Scientist: A phenylalanine on a target loop sits among several side chains of our nanobody. The target is a ParB N-terminal domain-containing protein from Candidatus Micrarchaeota, possibly just one domain of it.

Target: MRFHIVCISELKGHEFPEQSRVDELERDLRKRGTLLKPIVADRGTKVILDGHCRCDALRRLGCSKVAVRFVDYSSGEIEVRRWSGGEITKEEVLEAGMRGILMKPKTSKHMIIRDGRRLHISRICRNEHIPLAKLS

Starting nanobody: QVQLQESGGGLVQAGGSLRLSCAASGSILSSNSVGWYRQAPGKEREFVAAITPGGNTAYADSVKGRFTISRDNAKNTVYLQMNSLKPEDTAVYYCAVASPYGGGIDYWGQGTQVTVSS

Folding the sequences together gives this model.
Amino acid sequence: MRFHIVCISELKGHEFPEQSRVDELERDLRKRGTLLKPIVADRGTKVILDGHCRCDALRRLGCSKVAVRFVDYSSGEIEVRRWSGGEITKEEVLEAGMRGILMKPKTSKHMIIRDGRRLHISRICRNEHIPLAKLS
Amino acid sequence: QVQLQESGGGLVQAGGSLRLSCAASGSILSSNSVGWYRQAPGKEREFVAAITPGGNTAYADSVKGRFTISRDNAKNTVYLQMNSLKPEDTAVYYCAVASPYGGGIDYWGQGTQVTVSS
């Protein structure tokens, strides 16, 4: 499994971050000194699929970079749903990110199919413990 | 240095209305998605409403139908009209400018206090 360290400015968010989660992550990052896992973004568009709050927390700490695992969002293995239970499409997520039309927090929930099981997409990332010094 | 200035907060009785304003210099409020967040005593800061450069809006469920976000590009100002106010709307309200890239918030205002008495 590979991840890349990229400038946060190269990625596109599609949701406003949930500030309570950003606060938790900022405290964890400051105390631990490492980013545990890469975030997940679409390779082709650079739209963030999972990690809006981590990016915001890193920026609060003065970091300009983030570790990211790129995926092919067009893959049939990746699904998106609303947290609320309604429908949402990959096209809507990509349009939001590409056009800067940010959705409210906790709108999209990304899943990946592995061995017939539907798992949250963050499960494709391992703990990597990336030092914040490498993300400055 | 970009600074966001909220105004329009105050004390109001339940059922009343207030209009919050967020002003900045330049085009930052017309060129970016702008959100309102609020933080009640002892609680985490939470999303309230947002407006995109194209005029699309989004609202937290708790305020939908009661609050309206709008933008006046000539004045470089974003407004939050708050109607049918409830005691649970009591909070400090913050204007936030979202990053066009990378996700997250580029700029925060200092906040304006809204207090709704029963």

Colleague: That is the target's F16, met by the binder's S33, Y37, F47, A50, A98 and I105. Numbering is sequential along each chain, with no antibody scheme. All structures and binding effects here are computed, not measured, and may be mistaken. Each design is compared with the template, the best one so far.

Scientist: Tell me whether G104V, in CDR3, gains or loses affinity for the target.

Colleague: It gains a lot of predicted affinity and becomes the template. The glycine only grazes the target's P17 and D56, whereas valine rests against C55, D56 and R59 on a target helix. It probably fills space that glycine leaves empty.

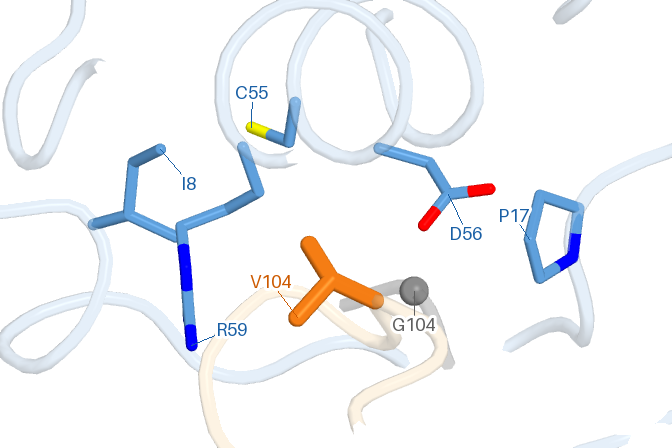
G104V near the target's C55, D56 and R59, with the old side chain gray, the new one orange and target residues blue. In every panel, a dashed line is a polar contact in that particular model; only those that persist from model to model count as bonds in the text.

Scientist: Do P53S and A58G in CDR2, with P100L in CDR3, make the binder less effective?

Colleague: Yes, far less, by prediction. No reliable pose emerges. In the template, P53 and A58 hardly reach the target's G100 and K104, while P100 forms a backbone hydrogen bond with the target's G13. Replacing prolines and adding glycine may loosen the loops, but no single mutation can be blamed.

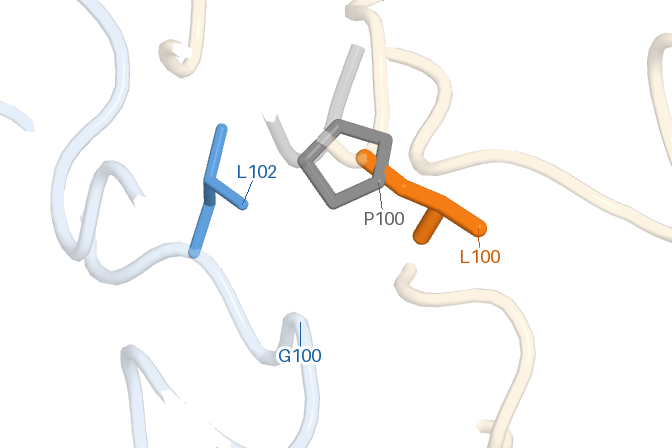
P100L beside the target's G100 and L102.

Scientist: Are S33F in CDR1, plus G102W and V104W in CDR3, predicted to improve on the template?

Colleague: No, they are a step backward. F33 keeps the serine's contact with the target's F16 and adds L102. W102 trades a backbone hydrogen bond with the target's L11 for packing from I8 to K12 and on I48, and W104 adds I8 to the valine's partners. Yet the binder's Y37 loses its hydrogen bond to P17, A98 leaves F16, and Y101 leaves S9. The added bulk may disturb the existing fit.

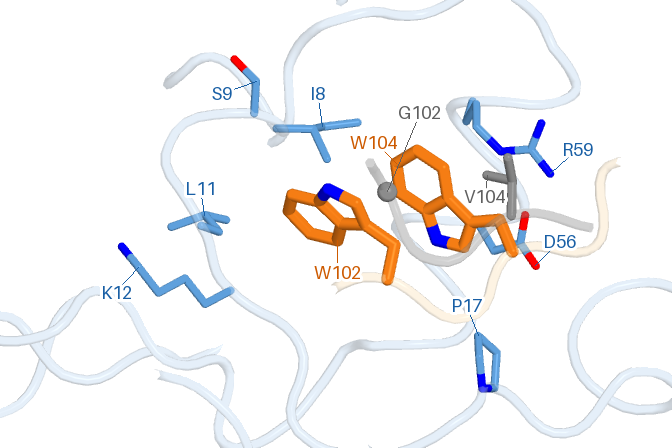
G102W and V104W near the target's I8, L11, D56 and R59, with the old binder laid onto the new pose.

Scientist: Does P100T alone gain or lose affinity?

Colleague: It loses predicted affinity. Threonine lies against the target's G100, but the CDR3 backbone bond to G13 is gone. That bond seems worth more than the new contact.

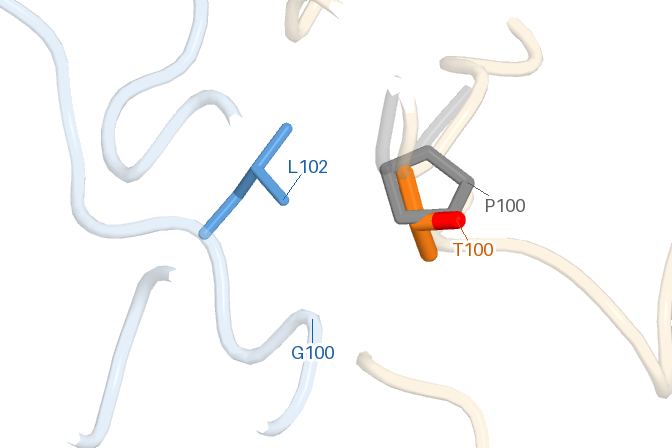
P100T beside the target's G100 and L102.

Scientist: Is the binder less effective with T52L in CDR2 and Y101S and G103H in CDR3?

Colleague: Yes, it is expected to be much less effective, and its placement is uncertain. In the template, T52 meets the target's I101, Y101 meets S9, and G103 skims G13, E15, P17 and L102. Histidine might not fit there, though the three effects can't be separated.

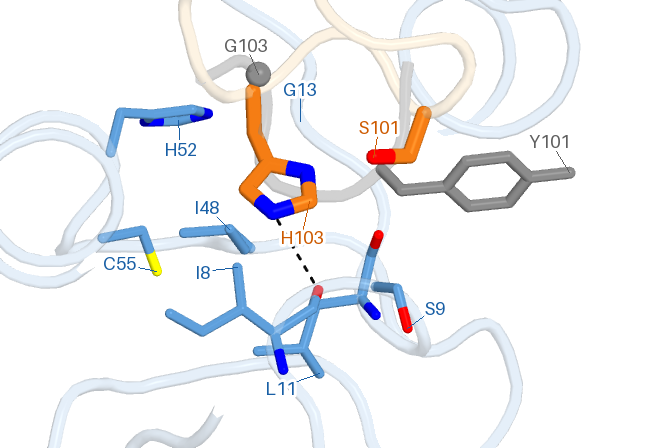
G103H and Y101S near the target's S9, L11, G13 and H52.

Scientist: Would S99D, in CDR3, be an improvement?

Colleague: No, it is a large predicted setback, with no dependable pose. The serine only brushes the target's L102, so its contacts don't explain this. Perhaps it supports the loop's shape.

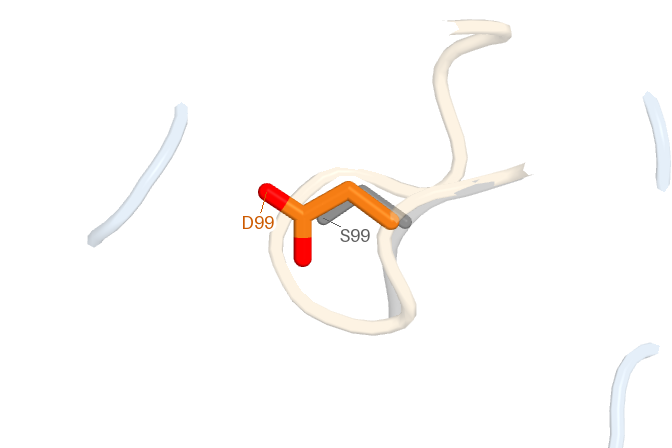
S99D, with no target residue close enough to be drawn.

Scientist: Tell me which way affinity moves with D106I, also in CDR3.

Colleague: It rises sharply in the prediction, and this is the new template. Aspartate forms a salt bridge with the target's R59, while isoleucine packs against that same residue. Arginine has a long hydrocarbon stem, and covering it may pay better than a charge pair competing with water.

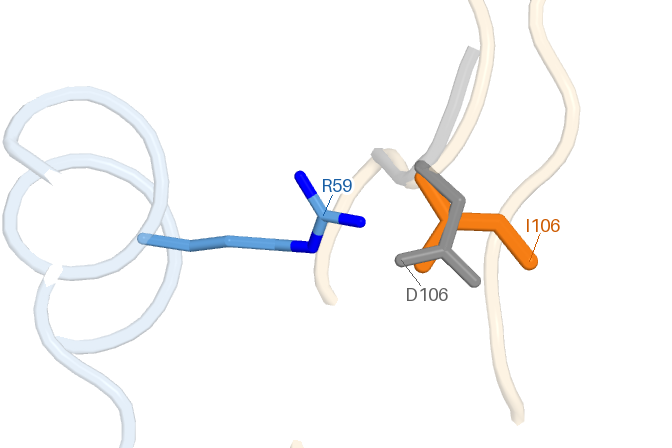
D106I beside the target's R59.

Scientist: Do S33M, Y101S and the CDR3 mutation I105H leave the binder less effective?

Colleague: Yes, far less in the model, which cannot settle on a pose. The template's S33 touches the target's F16 and L102, and Y101 touches S9. Its I105 lies on F16, P17 and D56, with a backbone hydrogen bond to D56. A polar ring may suit that largely nonpolar spot poorly, but it isn't tried alone.

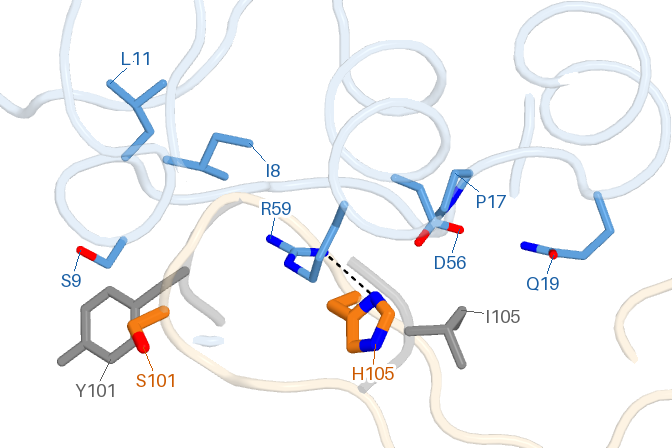
I105H and Y101S near the target's S9, P17, Q19 and D56.

Scientist: Does S99K with G103H improve on the template?

Colleague: No, it is predicted to be much worse, again without a trustworthy pose. Both original CDR3 residues are small and only skirt the target, near L102. Each position has already figured in a loss, so either mutation could be responsible.

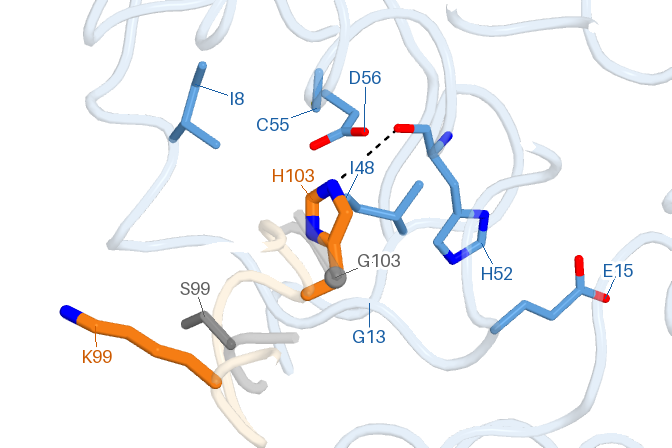
G103H and S99K near the target's G13, E15, H52 and D56.

Scientist: Does P100K gain or lose affinity?

Colleague: Neither; predicted affinity is about the same, and the template keeps proline. Lysine touches the target's G100, as threonine does, but preserves the backbone bond to G13. That suggests the bond matters more than the proline ring.

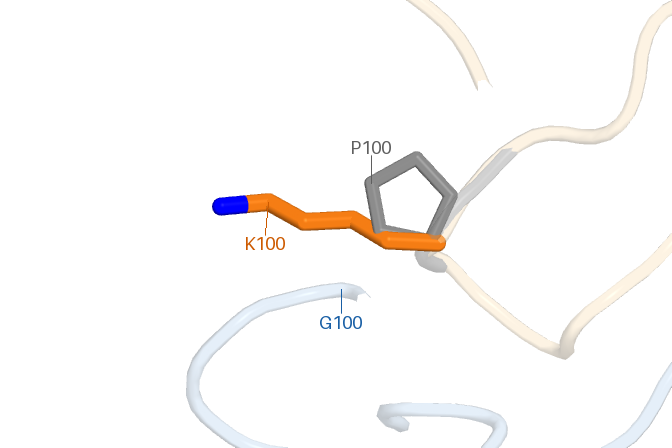
P100K beside the target's G100.

Scientist: Do S33R and the CDR3 mutation A98V make binding less effective?

Colleague: Yes, the predicted loss is large, and no convincing pose forms. Both original residues lie against the target's F16, and S33 also meets L102. Enlarging them together may crowd the phenylalanine.

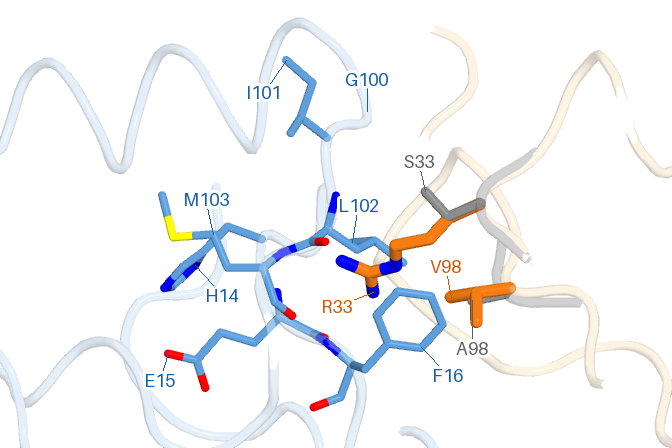
S33R and A98V near the target's F16, G100 and L102, with the variant laid onto the earlier design's pose.

Scientist: Is S33N with Y101R predicted to be an improvement?

Colleague: Yes, an improvement, and the template takes both. N33 keeps the contacts with the target's F16 and L102 and adds hydrogen bonds to the backbone of G100 and L102. R101 meets S9 as tyrosine does, and the binder's P100 now touches G100. An amide suits exposed backbone, so asparagine is a plausible cause, though the pair isn't separated.

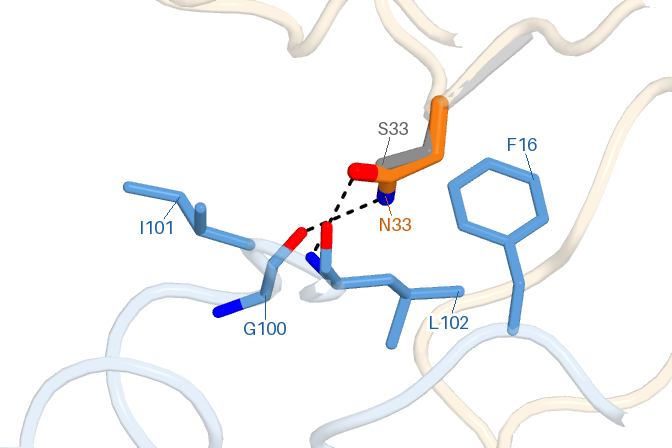
S33N beside the target's F16, G100, I101 and L102.

Scientist: Tell me whether N33Y, P100H and the CDR2 mutation Y59G gain or lose affinity.

Colleague: They lose a great deal of predicted affinity, and the pose shifts. Y33 keeps the target's F16 but gives up L102 and the asparagine's hydrogen bonds. H100 keeps G100 but loses the G13 bond, and position 59 loses its faint touch on K104. The binder's P53 and I106 find new contacts, but Y37 loses its bond to P17, E44 leaves S20, and F47 leaves F16. The damage is too widespread to assign.

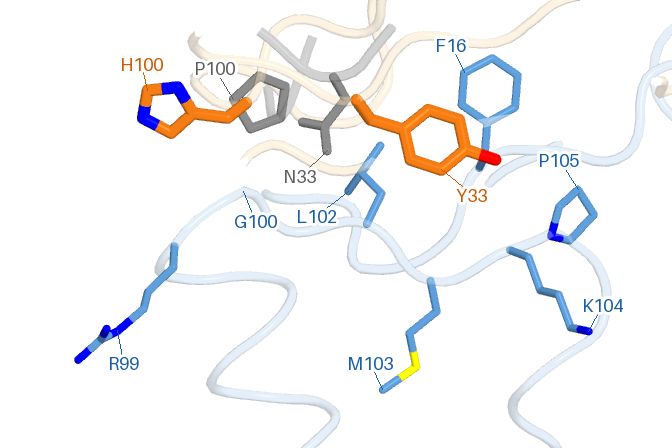
N33Y and P100H near the target's F16, G100 and L102.

Scientist: Is the binder less effective with R101Y, I105W and I106V, all in CDR3?

Colleague: Yes, much less, according to the prediction, which offers no firm pose. The template's R101 meets the target's S9 and I106 covers R59, while I105 lies on P17 and hydrogen-bonds through its backbone to D56 and R59. Earlier templates accommodate Y101, so I suspect the bulky tryptophan or the shorter valine.

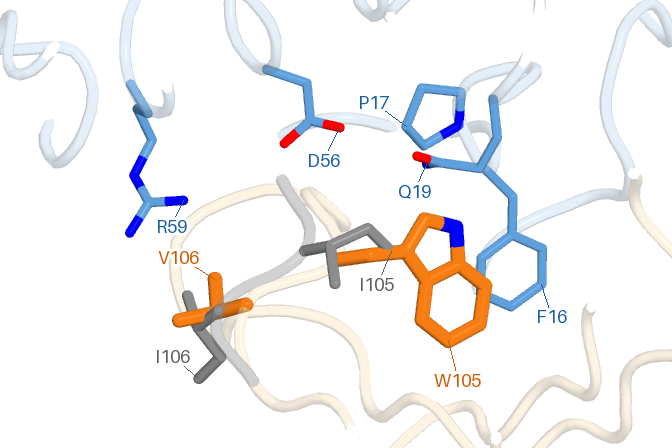
I105W and I106V near the target's F16, P17, D56 and R59.

Scientist: Do L29F in CDR1, T52S and R101S improve on the template?

Colleague: Yes, they are a predicted improvement, and all three carry forward. Position 29 has no lasting target contact before or after. S52 still meets the target's I101, and S101 still meets S9. Elsewhere, the binder's N56 gains I101 and I105 regains F16. The loops may settle better, but the contacts don't reveal which mutation helps. They do show that serine can be accommodated at 101, despite the earlier losses that include it.

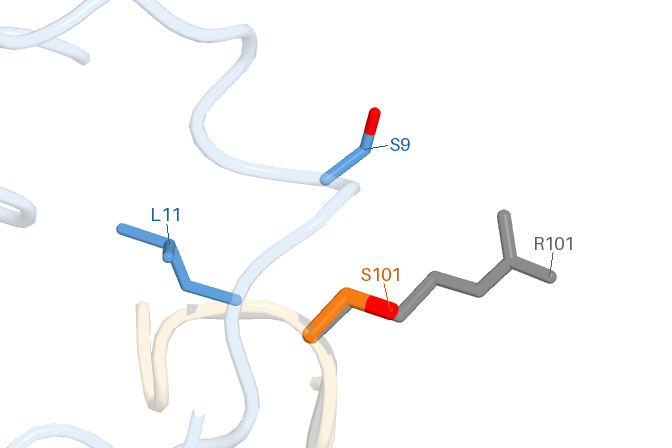
R101S beside the target's S9 and L11.

Scientist: Does A98S gain or lose affinity?

Colleague: It loses heavily in the prediction. Alanine's methyl group sits against the target's F16, whereas serine scarcely touches it. A hydroxyl is probably costly in this tight, nonpolar spot.

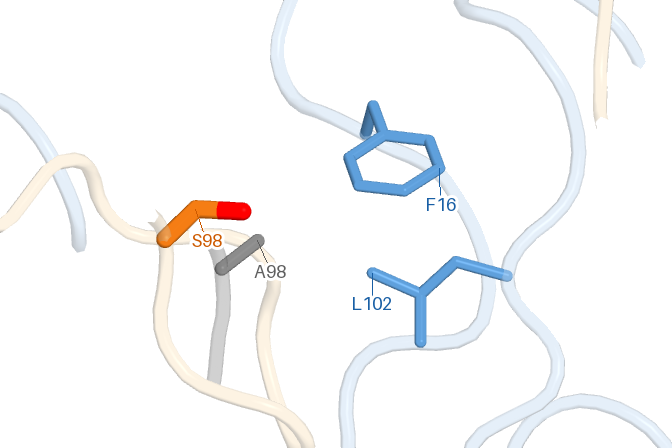
A98S beside the target's F16 and L102.

Scientist: Does N33R render the binder less effective?

Colleague: Yes, it is predicted to be far less effective. Arginine keeps the target's F16 and L102, adds I101 and retains the hydrogen bond to G100. However, the bond to L102's backbone disappears, and the binder's S52 comes off I101. A long, charged side chain seems to fit worse than the compact amide.

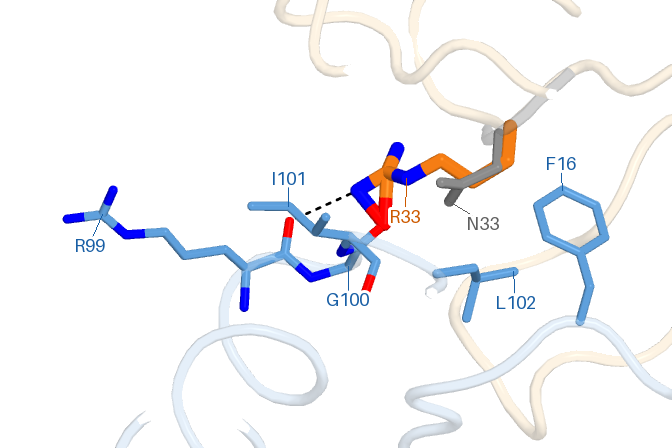
N33R beside the target's F16, G100, I101 and L102.

Scientist: Which design is best overall?

Colleague: The one carrying L29F, S33N, T52S, Y101S, G104V and D106I. It is predicted to bind far better than the start, with a confidently modelled interface.

Final nanobody: QVQLQESGGGLVQAGGSLRLSCAASGSIFSSNNVGWYRQAPGKEREFVAAISPGGNTAYADSVKGRFTISRDNAKNTVYLQMNSLKPEDTAVYYCAVASPSGGVIIYWGQGTQVTVSS

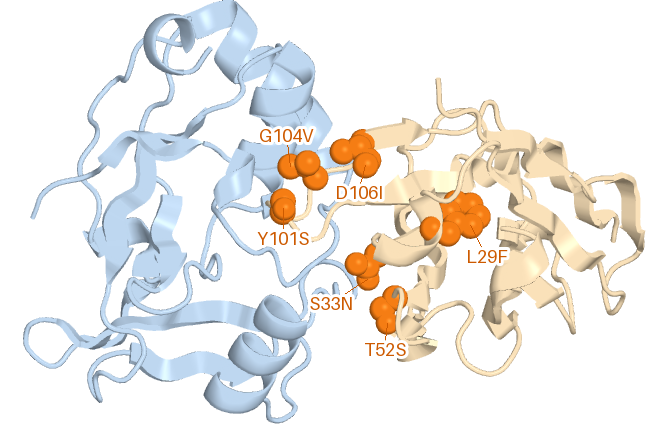
The whole final complex, with the target pale blue, the binder pale orange and side chains that differ from the start as orange spheres.

Scientist: So what does this target want from a binder?

Colleague: The predictions favor a close, mostly nonpolar surround for its F16, formed by the binder's Y37, F47, A50, A98 and I105. Asparagine at binder position 33 borders that ring and bonds to the backbone of the target's G100 and L102. The clearest gains come from branched hydrophobic side chains, V104 and I106, against the target helix bearing C55, D56 and R59.

They also favor keeping the CDR3 backbone bonds from positions 100 and 102 to the target's G13 and L11. Position 101 accepts varied side chains. The framework's D61 pairs with the target's K104, and R45 and W108 rest on Q19, although none of those is varied.

Avoid serine at binder position 98, aspartate at 99, threonine at 100 and arginine at 33. Bulkier replacements at 33 and from 102 to 105 also fare poorly, though mostly in combinations, so that warning is less certain.